Mutational analysis of a minibinder against a TfoX N-terminal domain protein

The target is a TfoX N-terminal domain-containing protein from the Terrabacteria group, possibly a single domain of it, with this sequence: MRTPLPHPDLLERIRAELAAEPSTMEKAMFGVRCFMVNDKLVVGARKNGDLLVRVPAERHDELLDQPGASQSEMGAGRSMGPGWISVAAQALDTDEALAYWVEIALDHNRRITGAHS

The site combines strand residues, including Lys27, Met29, Arg54 and Trp84, with loops carrying Phe30, Met74 and Arg78. The starting binder is a helical protein of 85 residues: RRERRADVLARVLSLRMDLIGVDDVMRVAREHGVDEDNLEDYIEKAADSEELIEYYRRRLRRLIERLGSEEAERLLRELEEAVRQ

A model of the two together, with the target as the first chain:
């Protein structure tokens, strides 16, 4: 019997994208492997291979137009609100696609954590 | 209704993860015996728990007082309305 495994190469790919960030931490939360930079979440890897991304709220509607993007939810149908985007695993097949989302999340993280104060 | 409370609490938890951090949300969930892999179960339990509703009302008030968060103000009003139904 073959049980679906987590997508471990997504975790390694995210780690590679964050390798230059000095304050990165990983935490498990409700089945999501969360990647924290400056003590705030930037992205999370869901068990099904989907990516949770924290983005600027003012860009939320535009980013929903990207391939595989949708409103993030807590449980079935419970919206997390603007600025939380989920990206389907199928839209993350290339390193460029993953880097696109990680770079948006890191840019947002630097802005909200006050990187030059 | 319970569905309204649960919808508001999902937004409250998202706000707390954004402003405070994931550790705080996980600590409270573990204190109430929730499986770390079952966020929906936690939200549903919290929506039916007067104790947890009051806890999150207090935490929202602290966010308003400390940070002036307009989102916290809006969510507190929505939570109180959902309780009074």
């Amino acid at each position: 019997m073959r049980t679906p495994l987590p997508h471990p190469d997504l975790l390694e790919r995210i780690r590679a994208e964050l390798a230059a960030e000095p304050s990165t931490m990983e935490k498990a939360m409700f089945g999501v492997r969360c990647f924290m930079v400056n003590d705030k979440l930037v992205v999370g890897a869901r068990k099904n291979g989907d990516l949770l991304v924290r983005v600027p709220a003012e860009r939320h509607d535009e980013l929903l137009d990207q391939p595989g993007a949708s409103q993030s939810e807590m449980g079935a149908g419970r919206s997390m609100g603007p600025g939380w985007i989920s990206v389907a695993a199928q839209a993350l097949d290339t390193d460029e696609a993953l880097a696109y989302w990680v770079e948006i999340a890191l840019d947002h993280n630097r802005r909200i954590t006050g990187a030059h104060s | 209704r319970r569905e309204r409370r649960a919808d508001v609490l999902a937004r409250v938890l998202s706000l707390r993860m954004d402003l405070i951090g994931v550790d705080d949300v996980m600590r409270v969930a573990r204190e109430h015996g929730v499986d770390e892999d079952n966020l929906e179960d936690y939200i549903e339990k919290a929506a039916d728990s007067e104790e947890l509703i009051e806890y999150y009302r207090r935490r929202l008030r602290r966010l308003i007082e400390r940070l002036g968060s307009e989102e916290a103000e809006r969510l507190l009003r929505e939570l109180e309305e959902a309780v009074r139904q």

All structures and binding outcomes come from computed models of the complex, and none is measured. Each variant is made from and compared with the best design so far, called the reference.

Variant 1 carries D7Q and, according to the prediction, binds better than the starting design. In helix 1 of the binder, Asp7 forms a salt bridge with target Arg78, whereas Gln7 hydrogen bonds to the backbone of target Gly77. The longer, neutral amide can donate a hydrogen bond, which may suit this loop. D7Q is kept.

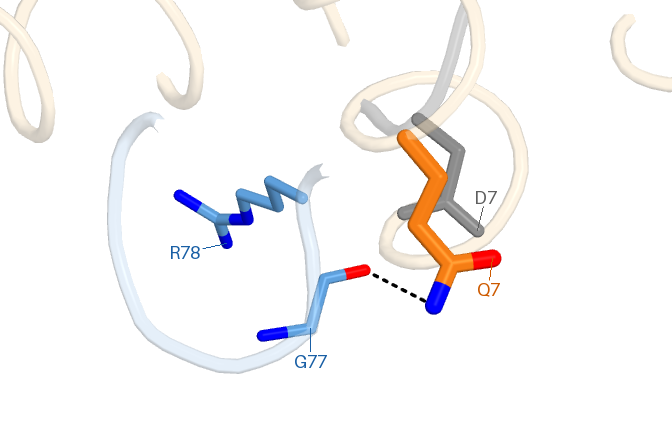
D7Q is shown with the old side chain in gray, the new one in orange, and target Gly77 and Arg78 in blue. In every panel, a dashed line is a polar contact in that particular model; the text counts only contacts that most of the models share.

Variant 2, R11A, is a large loss for predicted binding. Arg11 in helix 1 lies against target Ser79, Met80 and Gly81, and with alanine there the binder cannot be placed reliably. A methyl group is probably too short to support this stretch of loop. Arg11 stays.

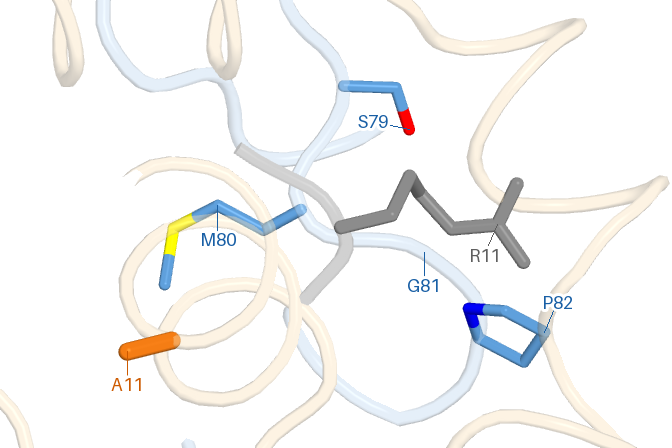
R11A is overlaid on the reference pose beside target Ser79, Met80, Gly81 and Pro82.

Variant 3, bearing D18Q and E71R, outperforms the reference in the models. In helix 1, Gln18 gives up the aspartate's salt bridge to target Arg54 but still packs against that residue, adds contact with target Trp84, and hydrogen bonds to the backbone of target Pro82. In helix 5, Arg71 grazes the same proline, where glutamate has no stable contact. The richer contacts suggest that Gln18 matters more, although neither mutation is tested alone. Both are carried forward.

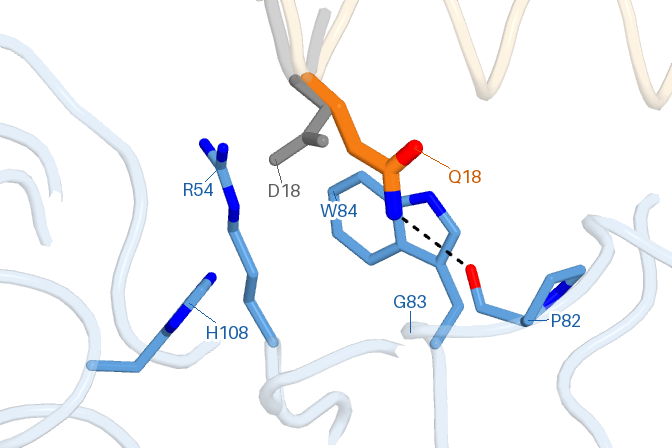
D18Q is shown with target Arg54, Pro82 and Trp84.

Variant 4 combines D23Y and E44Q, and of the two designs the reference is the better predicted binder. Tyr23 in helix 2 trades a salt bridge with target Lys27 for packing against Lys27, Met29 and Met36. Gln44 in helix 3 loses a salt bridge with target Arg78 and only brushes it. Either lost charge pair, or the bulk of the ring, could be responsible, and both mutations are dropped.

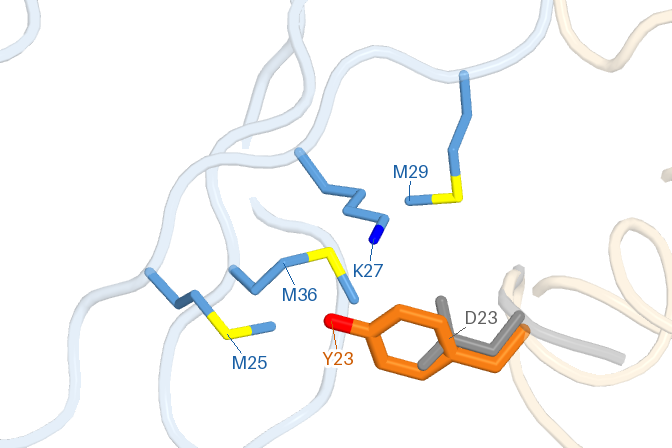
D23Y is shown with target Met25, Lys27, Met29 and Met36.

Variant 5, with S14G, I43V and E44D, is predicted to bind better than the reference. Gly14 in helix 1 gives up the serine's contacts with target Met80 but keeps a backbone hydrogen bond to target Trp84. In helix 3, Val43 still meets target Met74, and Asp44 preserves the salt bridge to target Arg78. Binder Arg11 gains a backbone hydrogen bond with target Ser79, while binder Gln7 loses its bond to Gly77. Smaller side chains may let the helices settle closer, though their separate effects are unknown. All three are kept.

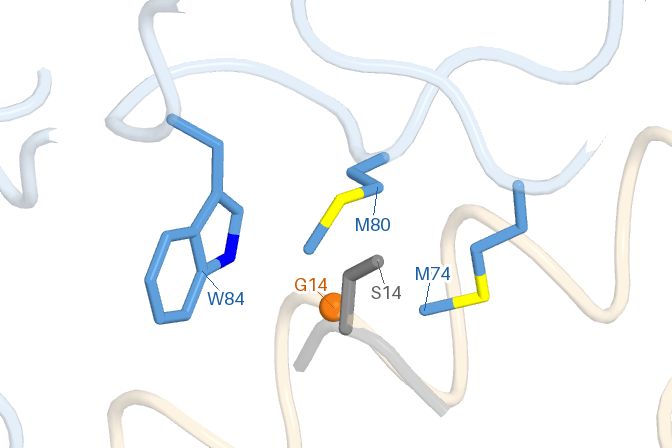
S14G is shown with target Met74, Met80 and Trp84.

Variant 6 carries A10L, L13M and Q18L in helix 1 and, according to the prediction, binds far worse. Leu10 touches more of the target loop than alanine does, reaching Ser79 and Met80, but binder Met13 and Val43 lose their hold on target Met74. Leu18 still packs against target Arg54 and Trp84 but cannot make the glutamine's hydrogen bond to Pro82. Crowding at position 10 and the missing amide are both plausible causes. The reference stands.

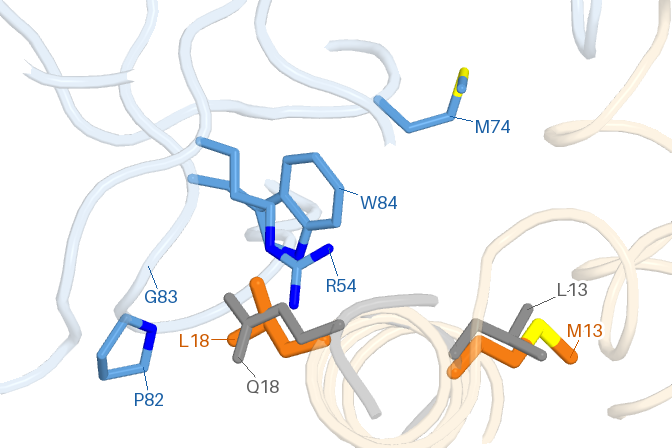
Q18L and L13M are shown with target Arg54, Met74, Pro82 and Trp84.

Variant 7, combining L13K, V22L and L39W, counts as a heavy loss for predicted binding. In the reference, binder Leu13 contacts target Met74, Val22 contacts target Met29 and Leu41, and Leu39 spans target Phe30 and Met74. The variant yields no reliable complex. Adding a charge and extra bulk probably disrupts this nonpolar packing, but no single mutation can be blamed, and none is kept.

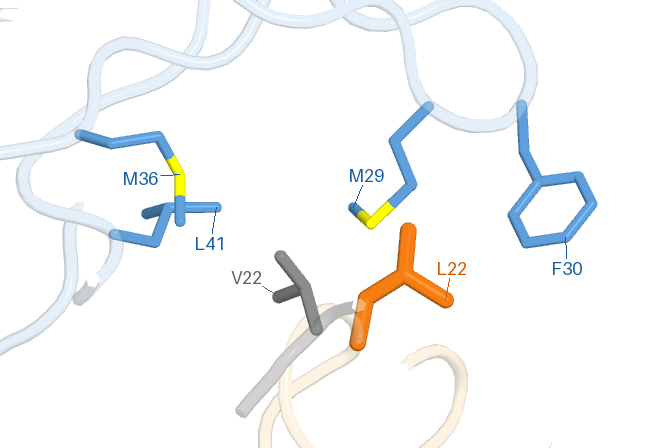
V22L is overlaid on the reference pose near target Met29, Phe30, Met36 and Leu41.

Variant 8, bearing D23L, performs about like the reference in the models. Leu23 exchanges the salt bridge with target Lys27 for packing against Lys27, Met29 and Met36, apparently an even trade. Tyrosine makes the same exchange in variant 4, so that decline more likely reflects E44Q or the larger ring. Asp23 is retained.

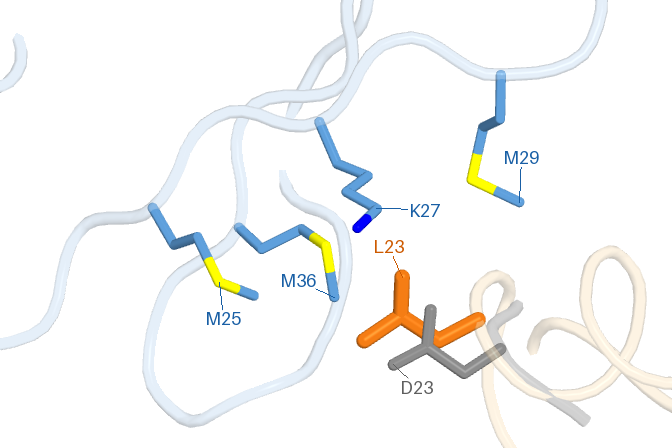
D23L is shown with target Met25, Lys27, Met29 and Met36.

Variant 9 introduces N38D, and the reference is by far the better predicted binder of the two. Asn38, in the binder loop between helices 2 and 3, only skims target Phe30, yet with aspartate the models find no dependable binding position. So slight a contact does not explain the result. The reference is unchanged.

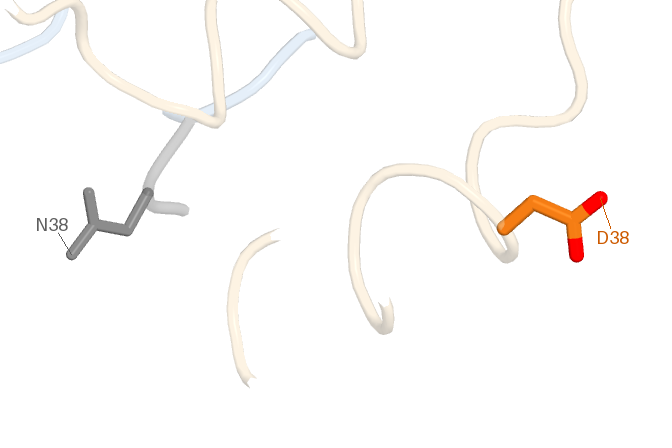
N38D is overlaid on the reference pose, with no target residue near enough to draw.

Variant 10, E3Q, is expected to bind far worse than the reference. Glu3, near the start of helix 1, forms a salt bridge with target Arg78, whereas Gln3 has no persistent contact and the binder shifts on the target. Because the side chains are similar in size, the negative charge is probably what matters. Glu3 stays.

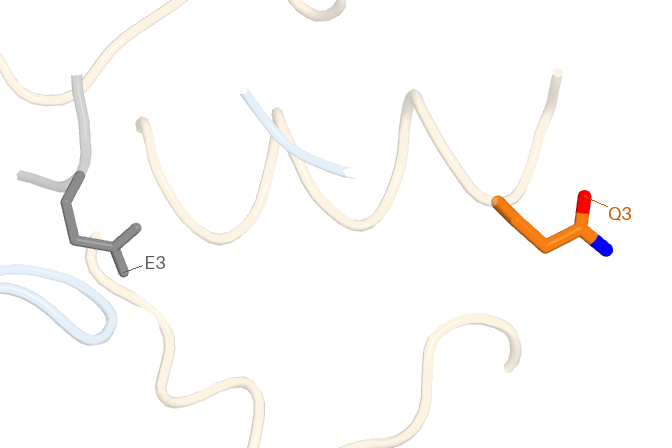
E3Q is shown with the reference binder overlaid on the new pose and no target residue near enough to draw.

Variant 11 carries M26D and D37V and, according to the prediction, binds far worse. Met26 in helix 2 rests against target Met29 and Phe30, which Asp26 hardly reaches. Val37 in the binder loop gains packing against target Phe30, but neighbouring Glu36 loses its backbone hydrogen bond to that residue. Reduced packing at position 26, a disturbed loop, or both may account for the drop. The pair is discarded.

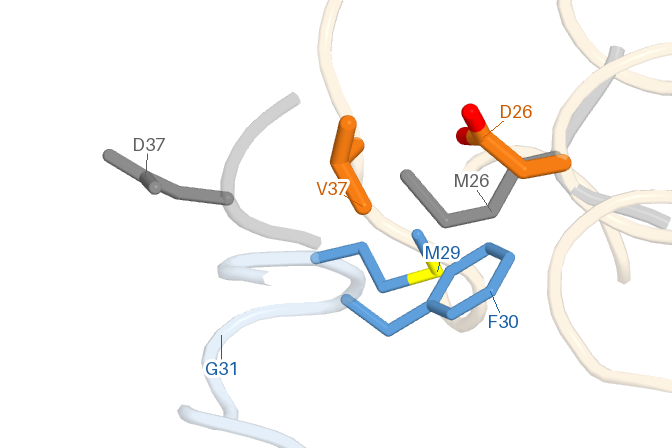
D37V and M26D are shown near target Met29, Phe30 and Gly31, with the reference binder overlaid on the new pose.

Variant 12, combining Q7R, A10E and M26E, is a large loss for modelled binding. In the reference, binder Gln7 skims target residues 77 to 79, Ala10 sits against target Met74 and Arg78, and Met26 covers target Met29 and Phe30. The variant has no trustworthy bound structure. Arg7 might repel target Arg78, or Glu10 might not fit the alanine's space, but the causes cannot be separated. None is adopted.

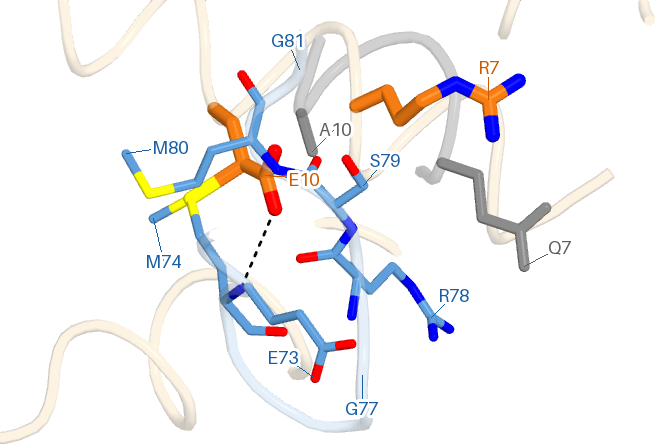
A10E and Q7R are shown with target Met74, Gly77, Arg78 and Ser79.

Variant 13, bearing R16M, outperforms the reference in predicted binding. Neither side chain at this helix 1 position makes lasting contact with the target. Elsewhere, binder Gln7 regains its hydrogen bond to target Gly77, Glu36 gains a backbone bond with target Gly31, and Val43 meets target Arg78. The effect appears indirect, perhaps through helix packing or less positive charge near a basic site. R16M is kept.

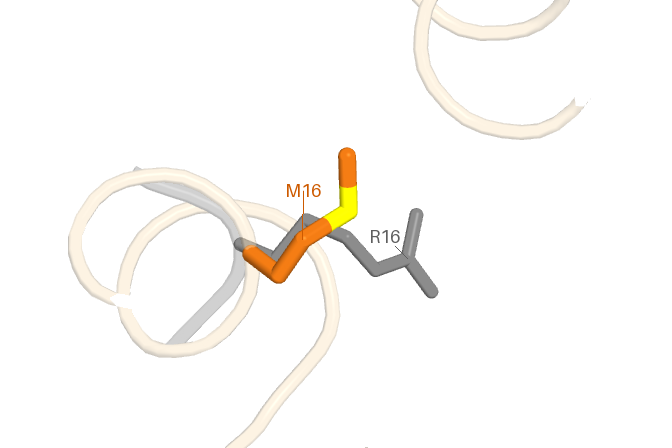
R16M is shown with no target residue near enough to draw.

Variant 14 combines A6Y, A29V and D37S, and between it and the reference the prediction favors the reference. Tyr6 in helix 1 contacts target Arg78, as alanine does. In helix 2, Val29 makes less contact with target Phe30 than alanine, and Val25 loses its packing there. Binder Ser37 and Glu36 lose their backbone hydrogen bonds with target Gly31. The fit around this target loop seems to loosen, and the mutations are dropped.

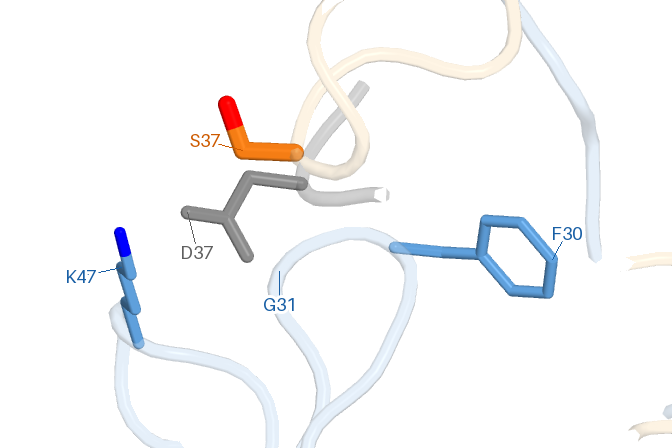
D37S is shown with target Phe30, Gly31 and Lys47.

Variant 15, with V22I, V25M and R71Y, is predicted to bind about as well as the reference. Ile22 keeps target Met29 and exchanges Leu41 for Lys27, Cys34 and Met36, while Tyr71 settles against target Pro82. However, Met25 only grazes target Phe30, and binder Glu36 loses its backbone bonds to that loop. Gains and losses appear to cancel, so the reference stands.

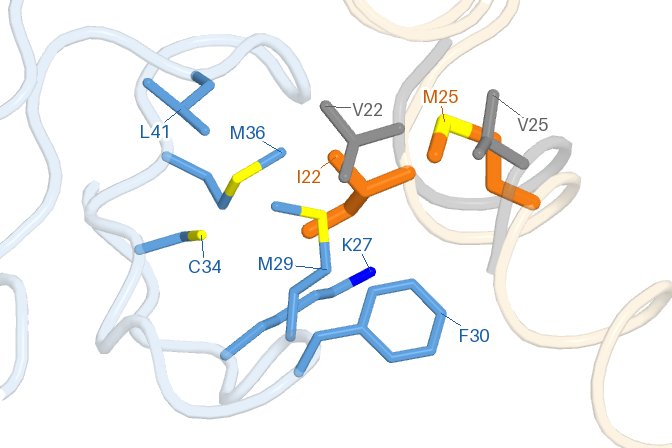
V22I and V25M are shown with target Lys27, Met29, Phe30, Cys34, Met36 and Leu41.

Variant 16 carries V22T and, according to the prediction, binds worse. Thr22 keeps the valine's contact with target Met29 but loses target Leu41. Threonine has nearly the same shape, with a hydroxyl replacing a methyl, so this patch probably prefers a nonpolar partner. Val22 stays.

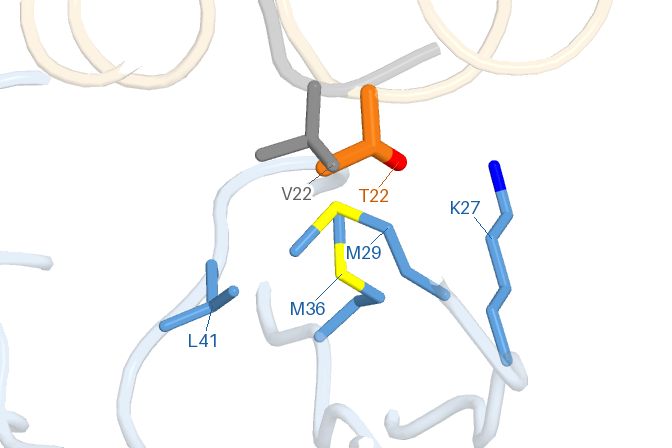
V22T is shown with target Lys27, Met29, Met36 and Leu41.

Variant 17, combining I20Y, M26D and N38D, is a gain for predicted binding. Tyr20 in helix 1, like isoleucine, only brushes target Lys40. Asp26 here maintains packing against target Met29 and Phe30, and Asp38 adds a glancing contact with target Lys47. The backbone hydrogen bond with target Phe30 passes from binder Glu36 to Leu39, and Asp23 exchanges its salt bridge with target Lys27 for contact with Met29. N38D alone and M26D with D37V both fare far worse, so Tyr20, Met16 or the pairing of the aspartates may alter their effect; the contacts do not settle which. All three are kept.

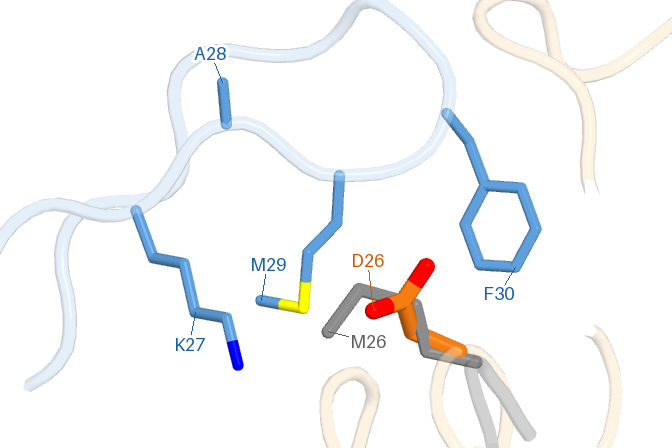
M26D is shown with target Lys27, Ala28, Met29 and Phe30.

Variant 17 is the best design overall, with a confidently modelled interface and far better predicted binding than the start. It carries D7Q, S14G, R16M, D18Q, I20Y, M26D, N38D, I43V, E44D and E71R: RRERRAQVLARVLGLMMQLYGVDDVDRVAREHGVDEDDLEDYVDKAADSEELIEYYRRRLRRLIERLGSERAERLLRELEEAVRQ

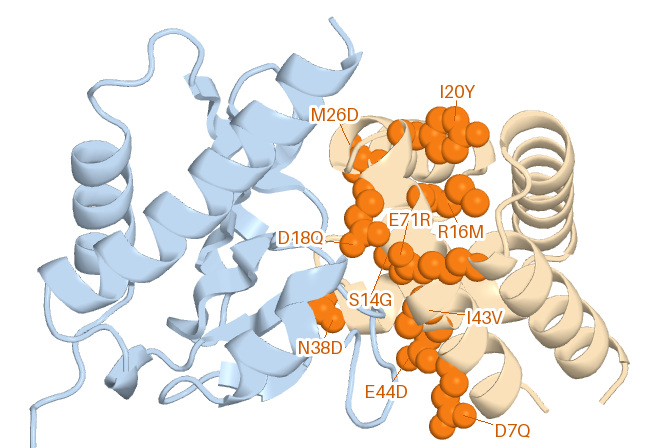
The final complex is shown with the target in pale blue, the binder in pale orange, and side chains that differ from the start as orange spheres.

The predictions favor a binder that covers the target's nonpolar residues with modestly sized hydrophobic side chains: Ala10, Leu13, Leu39 and Val43 around target Met74, Val25 and Ala29 on target Phe30, and Val22 against target Met29 and Leu41. Binder Met17 spans target Phe30, Met74 and Trp84, although it is never varied. Around this core, the models favor acidic residues at binder positions 3 and 44 facing target Arg78, a long arginine at 11, a small residue at 14, and glutamines at 7 and 18.

They disfavor neutralizing binder Glu3, shortening Arg11 to alanine, making position 22 polar, and combinations that put bulk or charge at positions 10 and 13. A salt bridge to target Lys27 appears dispensable. Aspartates at binder positions 26 and 38 are favored only in the final combination, so mutations near the target's Phe30 loop are best judged together with their surroundings.